# Antibody Fv variants against a Brevundimonas DUF6894 family protein

A helical phenylalanine, lying near the strands of the fold, marked the binding site on the target, a DUF6894 family protein from Brevundimonas. The binder was an antibody Fv, with residues numbered sequentially along each chain. All structures and binding effects were computed, and none was measured.

Target sequence: MASYHYAVTGIAPPTHLTVEAVDDRSANRDAVRFLAELLRDLAVSDCDGSGVRVEVRNAGGDLLGYAVASWSFSADMPDSDGRVPPAPELRR

Starting Fv: VH: EVQLVQSGAEVKKPGESLKISCKGSGYTFTDYWIGWVRQMPGKGLEWMGVIYPYDSDTRYSPSFQGQVTISADKSISTAYLQWSSLKASDTAMYYCARILLKISGEGLYDGLDVWGKGTTVTVSS VL: QSVLTQPPSASGTPGQRVTISCSGSSSNIRYRYVYWYQQLPGTAPKLFIYRDNRRLSGVPDRFSGSKSGTSASLAISGLRSEDEADYYCAASKIITNYRVFGTGTKVTVL

Backbone model:
């Protein structure tokens, strides 16, 4: 087991957590599973944003990747030209 | 062995300040959120708030926002709960607990896996 | 509503089945995982059940959790004197790291 860090952005406030996984592939797969749990949590709560990003780093701080979800509903979309809004900007 | 060791019982008067401690050992202290739970005499458990010791990201239950200060000193693996002016209604047992977030094929675990033994705070004239 | 309501007490004789309810809402029970804590007299709480119905290692299999709609339940089959304790359900909001405890149930073994 090794420690990995998930940085969650696109929500207010952004958050961090430490998770354990057997290897990098498992940590990356678990980040996708965690994103699914976050989406379920957001859908029940105050779904204020339009996206969420989970960044995965190993214990040394190396970025391994990220998982991103985004959503947009007609109330949030510009009506002037019918175009789909861009994906949400991730917070630093 | 993962442990949270809390400071000893406190007997105080209204208006006095107090800072109680929770020292983590047997794990990397900065990697885990530490939460605080109040239990008034004969009552249930109340969530007070949490801190992430790595960066001191601190979140309070609405009932406790502005009533207490949660802090940590990561150099000595210690979290703190602090009052600037105690009230008699602050008389309670105070627990610290570690949050373990675990994701596996069985799904999400998000629980208080290790608890301190508690610090009794008595506030009386 | 952020309150999880439990009956204040439950009792049984040794060997009986005791069930503790935990009533909530869609925002704290239906769509979130439920956890159960045991608090023996004079001790800190201990996590027994996670993710609605999973027992932690070392928890006897006579303890079982379930959830239906906006209500969760802890059942103790084959009640023993050492099961006399306070039991709390709980739920959490992952994003804000906020937790809600149930009002607690004192189990008495007659």
């Amino acid at each position: 087991m090794a420690s990995y860090h998930y940085a969650v952005t696109g929500i207010a406030p952004p958050t961090h957590l430490t998770v354990e996984a057997v290897d990098d592939r498992s940590a990356n797969r678990d980040a996708v599973r965690f994103l699914a749990e976050l989406l379920r949590d957001l859908a029940v709560s105050d779904c204020d944003g339009s996206g969420v990003r989970v960044e995965v780093r190993n214990a040394g701080g190396d970025l391994l990747g990220y998982a991103v979800a985004s959503w947009s509903f007609s109330a949030d979309m510009p009506d002037s030209d019918g175009r789909v809004p861009p994906a949400p900007e991730l917070r630093r | 062995e993962v442990q949270l060791v809390q400071s000893g019982a406190e007997v105080k008067k209204p208006g006095e300040s107090l800072k109680i401690s929770c020292k983590g050992s047997g794990y990397t202290f900065t990697d885990y959120w530490i939460g605080w739970v109040r239990q008034m005499p004969g009552k249930g458990l109340e969530w007070m708030g949490v801190i992430y010791p790595y960066d001191s990201d601190t979140r309070y239950s609405p009932s406790f926002q502005g009533q207490v200060t949660i802090s940590a000193d990561k150099s000595i693996s210690t979290a703190y709960l602090q009052w600037s002016s105690l009230k008699a209604s602050d008389t309670a047992m105070y627990y610290c607990a570690r949050i373990l977030l675990k994701i596996s094929g069985e799904g999400l675990y998000d629980g208080l896996d290790v608890w301190g033994k508690g610090t009794t705070v008595t506030v009386s004239s | 509503q952020s309150v999880l309501t439990q009956p204040p007490s439950a009792s049984g004789t040794p060997g009986q089945r005791v069930t503790i309810s935990c009533s909530g809402s869609s925002s704290n029970i239906r769509y979130r995982y439920v956890y159960w804590y045991q608090q023996l007299p004079g001790t800190a709480p201990k996590l027994f059940i996670y993710r609605d119905n999973r027992r932690l290692s070392g928890v006897p299999d006579r303890f079982s959790g379930s959830k239906s709609g906006t209500s969760a339940s802890l059942a103790i089959s084959g009640l023993r004197s050492e099961d006399e304790a306070d039991y709390y359900c709980a739920a959490s909001k992952i994003i804000t790291n906020y937790r809600v405890f149930g009002t607690g149930t004192k189990v008495t073994v007659l």

At the start, heavy-chain loops met the target strand around H16 and T18 and reached helical F34, while light-chain loops lay along target E37 to S45. Each variant was built on and compared with the reference, the best design up to that point.

## 1. Light-chain Y33G, D52E and S92E

With light-chain Y33G, D52E and S92E in place, the target was predicted to be engaged less well, and the starting design remained the reference. Glycine in CDR-L1 gave up the tyrosine's hydrogen bond and packing with target E37. E52 gained a salt bridge to target R40, while position 92 stayed marginal to target D41. Losing the ring may have loosened the loop, since neighbouring contacts with target V44 and S45 also disappeared.

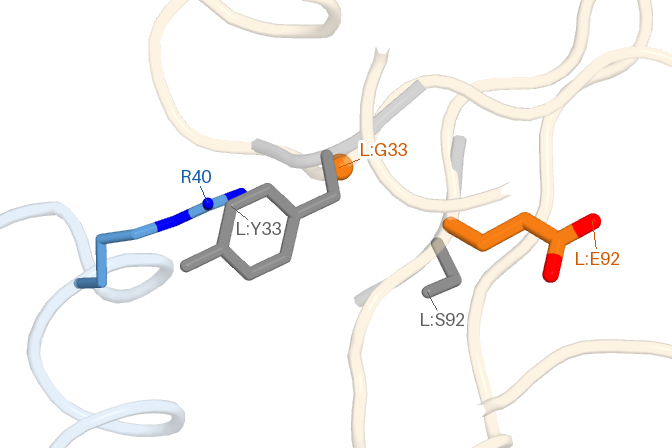
Light-chain Y33G and S92E near target R40, with the old binder laid onto the new pose (old side chains gray, new ones orange, target residues blue). The close-ups each come from a single predicted structure, whose polar contacts are dashed; the description keeps to bonds found in a majority of the models.

## 2. Heavy-chain L101V

Heavy-chain L101V appeared to help predicted binding, and this variant became the reference. Leucine in CDR-H3 had lain against target L17 and F34, whereas valine kept only L17. The shorter side chain may have fitted more easily between strand and helix, but the contacts alone did not explain the gain.

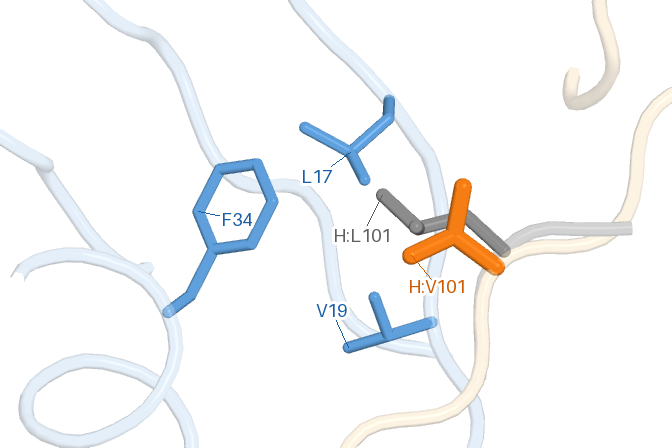
Heavy-chain L101V with target L17, V19 and F34.

## 3. Heavy-chain D31S, light-chain S27T and R32I

All told, the variant with heavy-chain D31S and light-chain S27T and R32I was predicted to bind about as well as the reference, and was not kept. Heavy-chain S31 preserved the hydrogen bond to target T18, which ran through the backbone and so needed no aspartate. Light-chain T27 lost a slight contact with target V44. Light-chain I32 still touched V44 but gave up the salt bridge to target D41, a loss this combination tolerated.

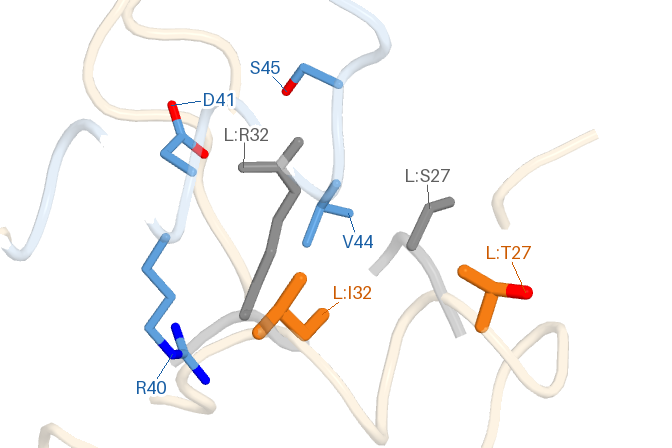
Light-chain R32I and S27T with target R40, D41, V44 and S45.

## 4. Heavy-chain L100Y, light-chain Y33R and S92L

As a result of heavy-chain L100Y and light-chain Y33R and S92L, predicted affinity rose, and all three were carried forward. Y100 gave a previously uninvolved CDR-H3 position a hydrogen bond to target E20. R33 replaced a hydrogen bond to target E37 with a salt bridge, although it lay against the like-charged target R40. L92 remained peripheral. Better pairing with the two glutamates was a plausible cause, but no mutation was isolated.

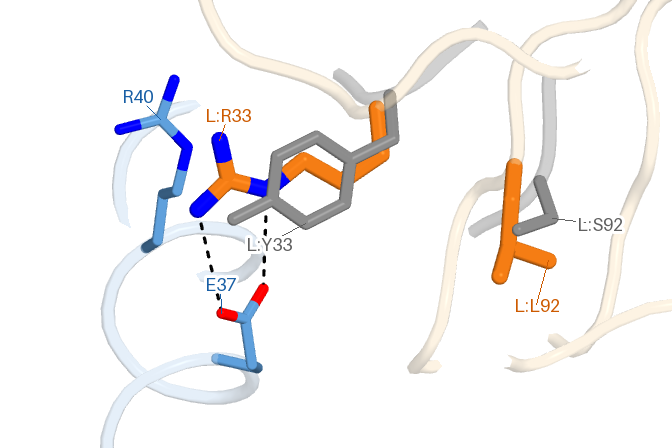
Light-chain Y33R and S92L with target E37 and R40.

## 5. Light-chain K93E

With light-chain K93E in place, the target was predicted to be engaged far less well, and the mutation was dropped. The CDR-L3 lysine had only grazed target D41, and glutamate formed a hydrogen bond to target S45. The large penalty therefore probably came from reversing a charge near the acidic target residues D41 and D46.

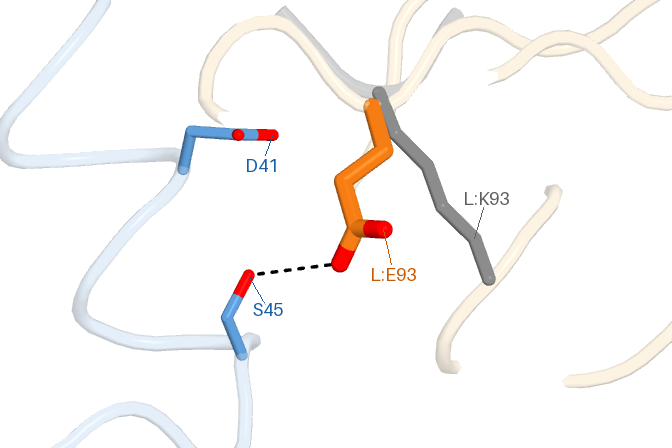
Light-chain K93E with target D41 and S45.

## 6. Heavy-chain D110F and light-chain Y31I

Heavy-chain D110F and light-chain Y31I together appeared to help predicted binding, and both entered the reference. Light-chain Y31 had rested on target V44, whereas isoleucine lay against target D41 and made a backbone hydrogen bond to target R40. Heavy-chain position 110 made no lasting contact in either form, though removing its charge may have suited the acidic site. Elsewhere, heavy-chain I103 reached target Y6 and light-chain I94 reached target L38, while light-chain I95 lost its contacts with D41.

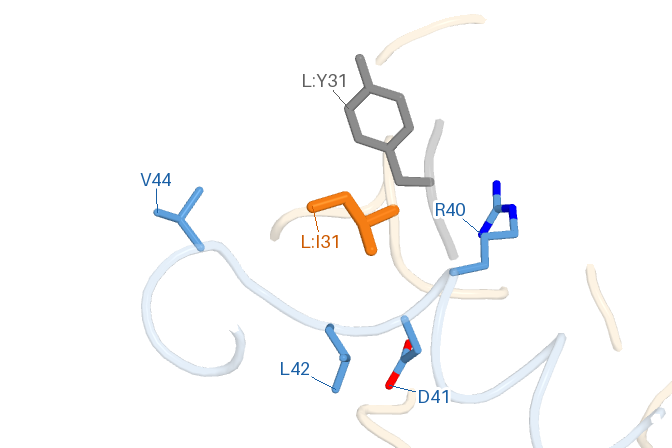
Light-chain Y31I with target R40, D41, L42 and V44.

## 7. Heavy-chain I103L

All told, the heavy-chain I103L variant was predicted to bind much like the reference, which was retained. Leucine kept the CDR-H3 contacts with target D30, R33 and F34 but lost target Y6. The helix surface here seemed to accept either branched hydrophobic side chain.

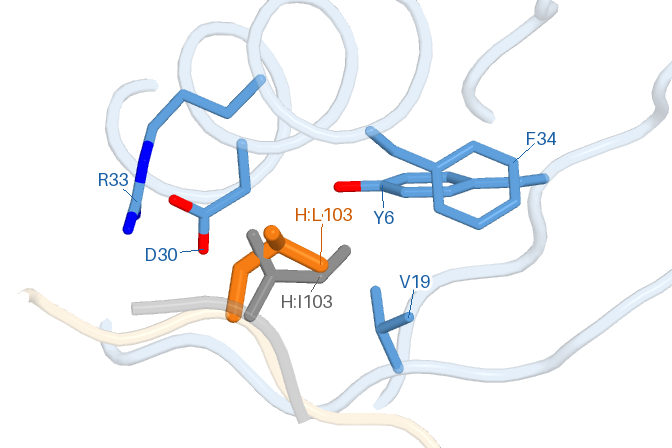
Heavy-chain I103L with target Y6, V19, D30, R33 and F34.

## 8. Light-chain I94M

Light-chain I94M brought no clear gain or loss of predicted affinity and was set aside. Like isoleucine, methionine in CDR-L3 covered target F34, E37, L38 and D41 and kept the backbone hydrogen bond to D41. Nonpolar coverage probably mattered more than exact shape.

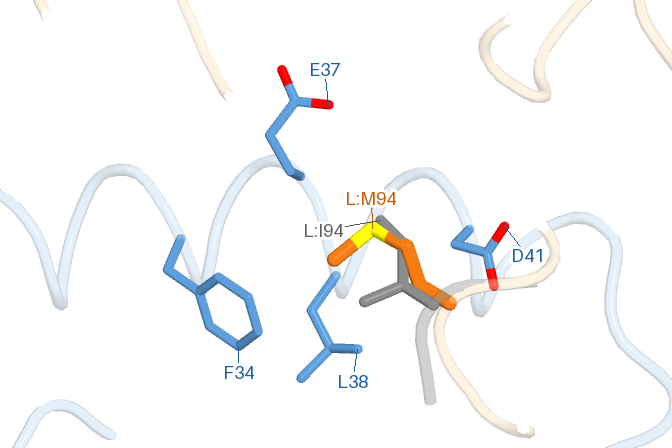
Light-chain I94M with target F34, E37, L38 and D41.

## 9. Heavy-chain R59M, light-chain I31Q and L92H

With heavy-chain R59M and light-chain I31Q and L92H in place, modelled engagement weakened, and none was kept. R59 in CDR-H2 had lain against target P13 and hydrogen-bonded to the backbone of target P14. Methionine, lacking a side-chain donor, only skimmed that loop. Q31 kept the backbone bond to target R40 but shifted from target D41 to V44, and H92 stayed peripheral. Losing the arginine's hold was a plausible but unisolated cause.

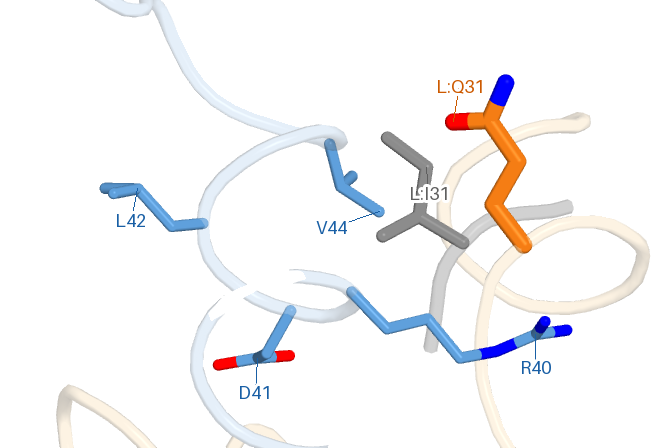
Light-chain I31Q with target R40, D41, L42 and V44.

## 10. Heavy-chain D57M and light-chain T96R

Heavy-chain D57M and light-chain T96R seemed to matter little for predicted binding, so the reference stood. Position 57 in CDR-H2 made only glancing contact near target P14 in either form. R96 gave up the threonine's packing against target P13 and just reached target A12. Renewed contacts between light-chain I95 and target D41 may have offset this and the lost hydrogen bond from heavy-chain D55 to target H16.

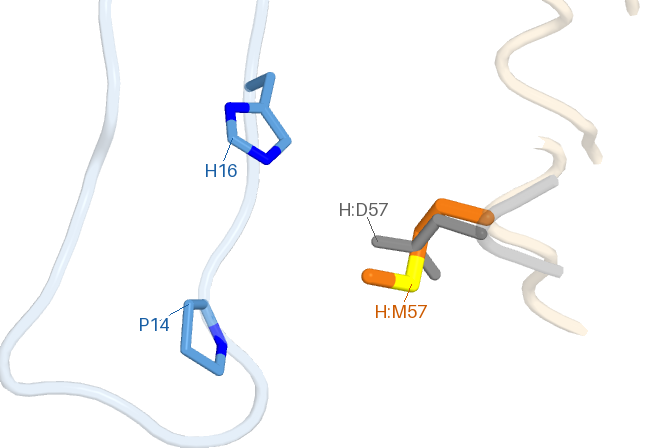
Heavy-chain D57M with target P14 and H16.

## 11. Heavy-chain G107S and light-chain L92I

All told, the variant with heavy-chain G107S and light-chain L92I was predicted to bind more weakly and was discarded. G107 had brushed target E37, but serine made no consistent contact, and I92 remained marginal. Heavy-chain I103 lost target Y6, and light-chain R51 lost its salt bridge to E37. The effect was probably indirect, perhaps because CDR-H3 needed the backbone freedom of glycine.

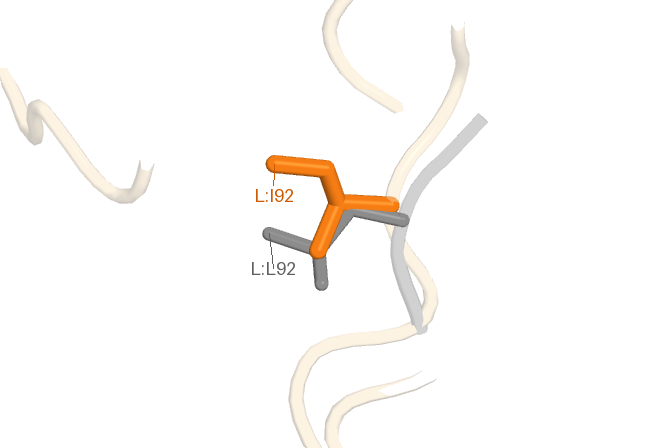
Light-chain L92I, with no target residue close enough to be drawn.

## 12. Heavy-chain S104I, light-chain R32L and K93D

As a result of heavy-chain S104I and light-chain R32L and K93D, predicted affinity fell sharply, and the variant was dropped. It could not be placed reliably on the target, so its contacts were unknown. In the reference, S104 only grazed target R33, while light-chain R32 and K93 formed salt bridges to target D41 and D46, respectively. Because R32I had been tolerated in combination and K93E alone had been very costly, the acid at position 93 was the likeliest cause.

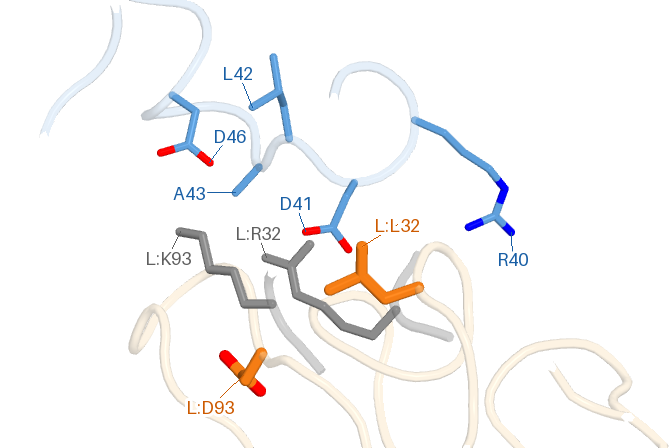
Light-chain R32L and K93D, laid onto the earlier design's pose, with target R40, D41, L42, A43 and D46.

## 13. Heavy-chain W33H

With heavy-chain W33H in place, the target was predicted to be engaged about as well as before, and the reference was unchanged. The CDR-H1 tryptophan had hydrogen-bonded to the backbone of target H16, whereas histidine lay against target L17. New contacts from heavy-chain Y32 to target E20 and from heavy-chain Y52 to L17 may have compensated.

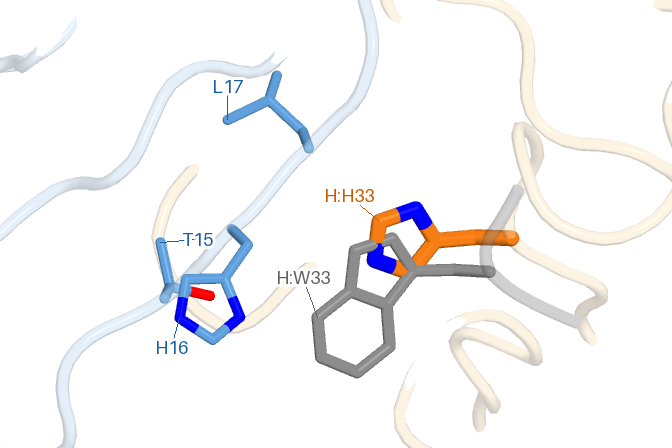
Heavy-chain W33H with target T15, H16 and L17.

## 14. Heavy-chain W33Y and light-chain R32Y

Heavy-chain W33Y and light-chain R32Y together appeared to hurt predicted binding, and neither was kept. Heavy-chain Y33 preserved the bond to the target H16 backbone, although heavy-chain D55 lost its bond to that residue. Light-chain Y32 still touched target D41 and gained a hydrogen bond to target S45, but lacked the arginine's salt bridge and its bond to the D41 backbone. That loss may have contributed, though the earlier R32I variant argued against charge as the whole explanation.

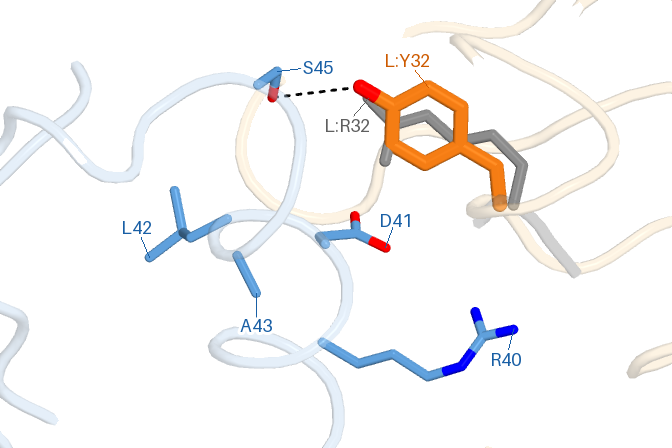
Light-chain R32Y with target R40, D41, L42, A43 and S45.

## 15. Light-chain I95L

All told, the light-chain I95L variant was predicted to bind more strongly and became the reference. Isoleucine in CDR-L3 had contacted target I11 and L38. Leucine kept both and added target P13 and L42. Branching farther from the backbone probably let it fill the hydrophobic recess between the target's loop and helix more fully.

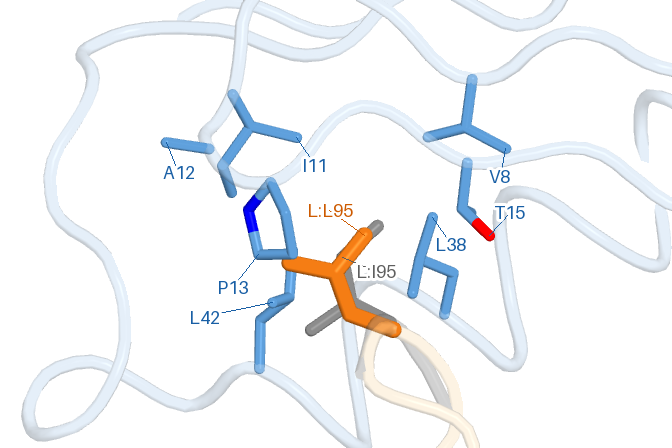
Light-chain I95L with target V8, I11, A12, P13, T15, L38 and L42.

## 16. Heavy-chain L108G

As a result of heavy-chain L108G, predicted affinity declined, and leucine was retained. This CDR-H3 side chain had covered target F34 and E37, while glycine scarcely reached E37. Heavy-chain F110 came into contact with F34 but apparently did not replace the lost packing.

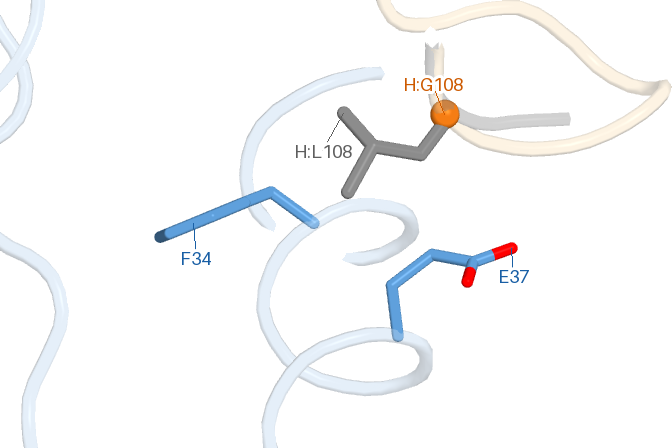
Heavy-chain L108G with target F34 and E37.

## Best design and target preferences

The best design was variant 15, carrying heavy-chain L100Y, L101V and D110F and light-chain Y31I, Y33R, S92L and I95L. It was predicted to bind far better than the starting Fv, with a confidently modelled interface.

Final Fv: VH: EVQLVQSGAEVKKPGESLKISCKGSGYTFTDYWIGWVRQMPGKGLEWMGVIYPYDSDTRYSPSFQGQVTISADKSISTAYLQWSSLKASDTAMYYCARIYVKISGEGLYFGLDVWGKGTTVTVSS VL: QSVLTQPPSASGTPGQRVTISCSGSSSNIRIRRVYWYQQLPGTAPKLFIYRDNRRLSGVPDRFSGSKSGTSASLAISGLRSEDEADYYCAALKILTNYRVFGTGTKVTVL

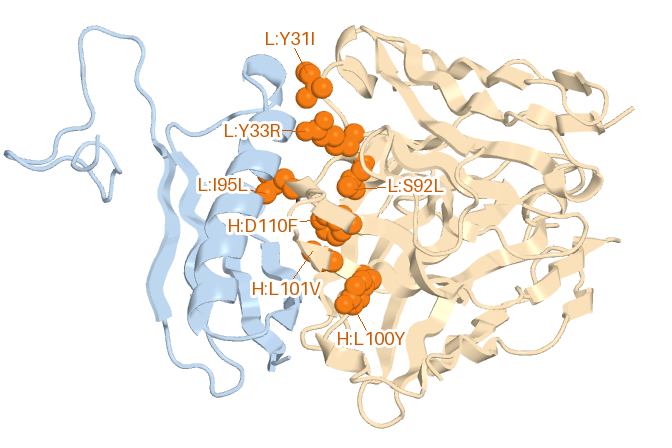
The final complex, with the target pale blue, the binder pale orange and side chains that differ from the start as orange spheres.

The predictions favored hydrophobic side chains around target F34 and L38. Single mutations supported valine at heavy-chain 101, leucine at light-chain 95 and keeping leucine at heavy-chain 108. Heavy-chain 103 and light-chain 94 each accepted a similar nonpolar residue.

Around that core, the predictions favored basic light-chain residues facing the acidic helix: K93 near target D41 and D46 and, less certainly, R32 at D41 and R33 at E37. Combined mutations also pointed to hydrogen-bond donors at heavy-chain 59 and 100, for the target P14 backbone and E20, and to isoleucine at light-chain 31. The clearest changes to avoid were an acid at light-chain 93 and removal of the side chain at heavy-chain 108. Losing the side chain at light-chain 33 or the glycine at heavy-chain 107 was also suspect, although neither was tested alone.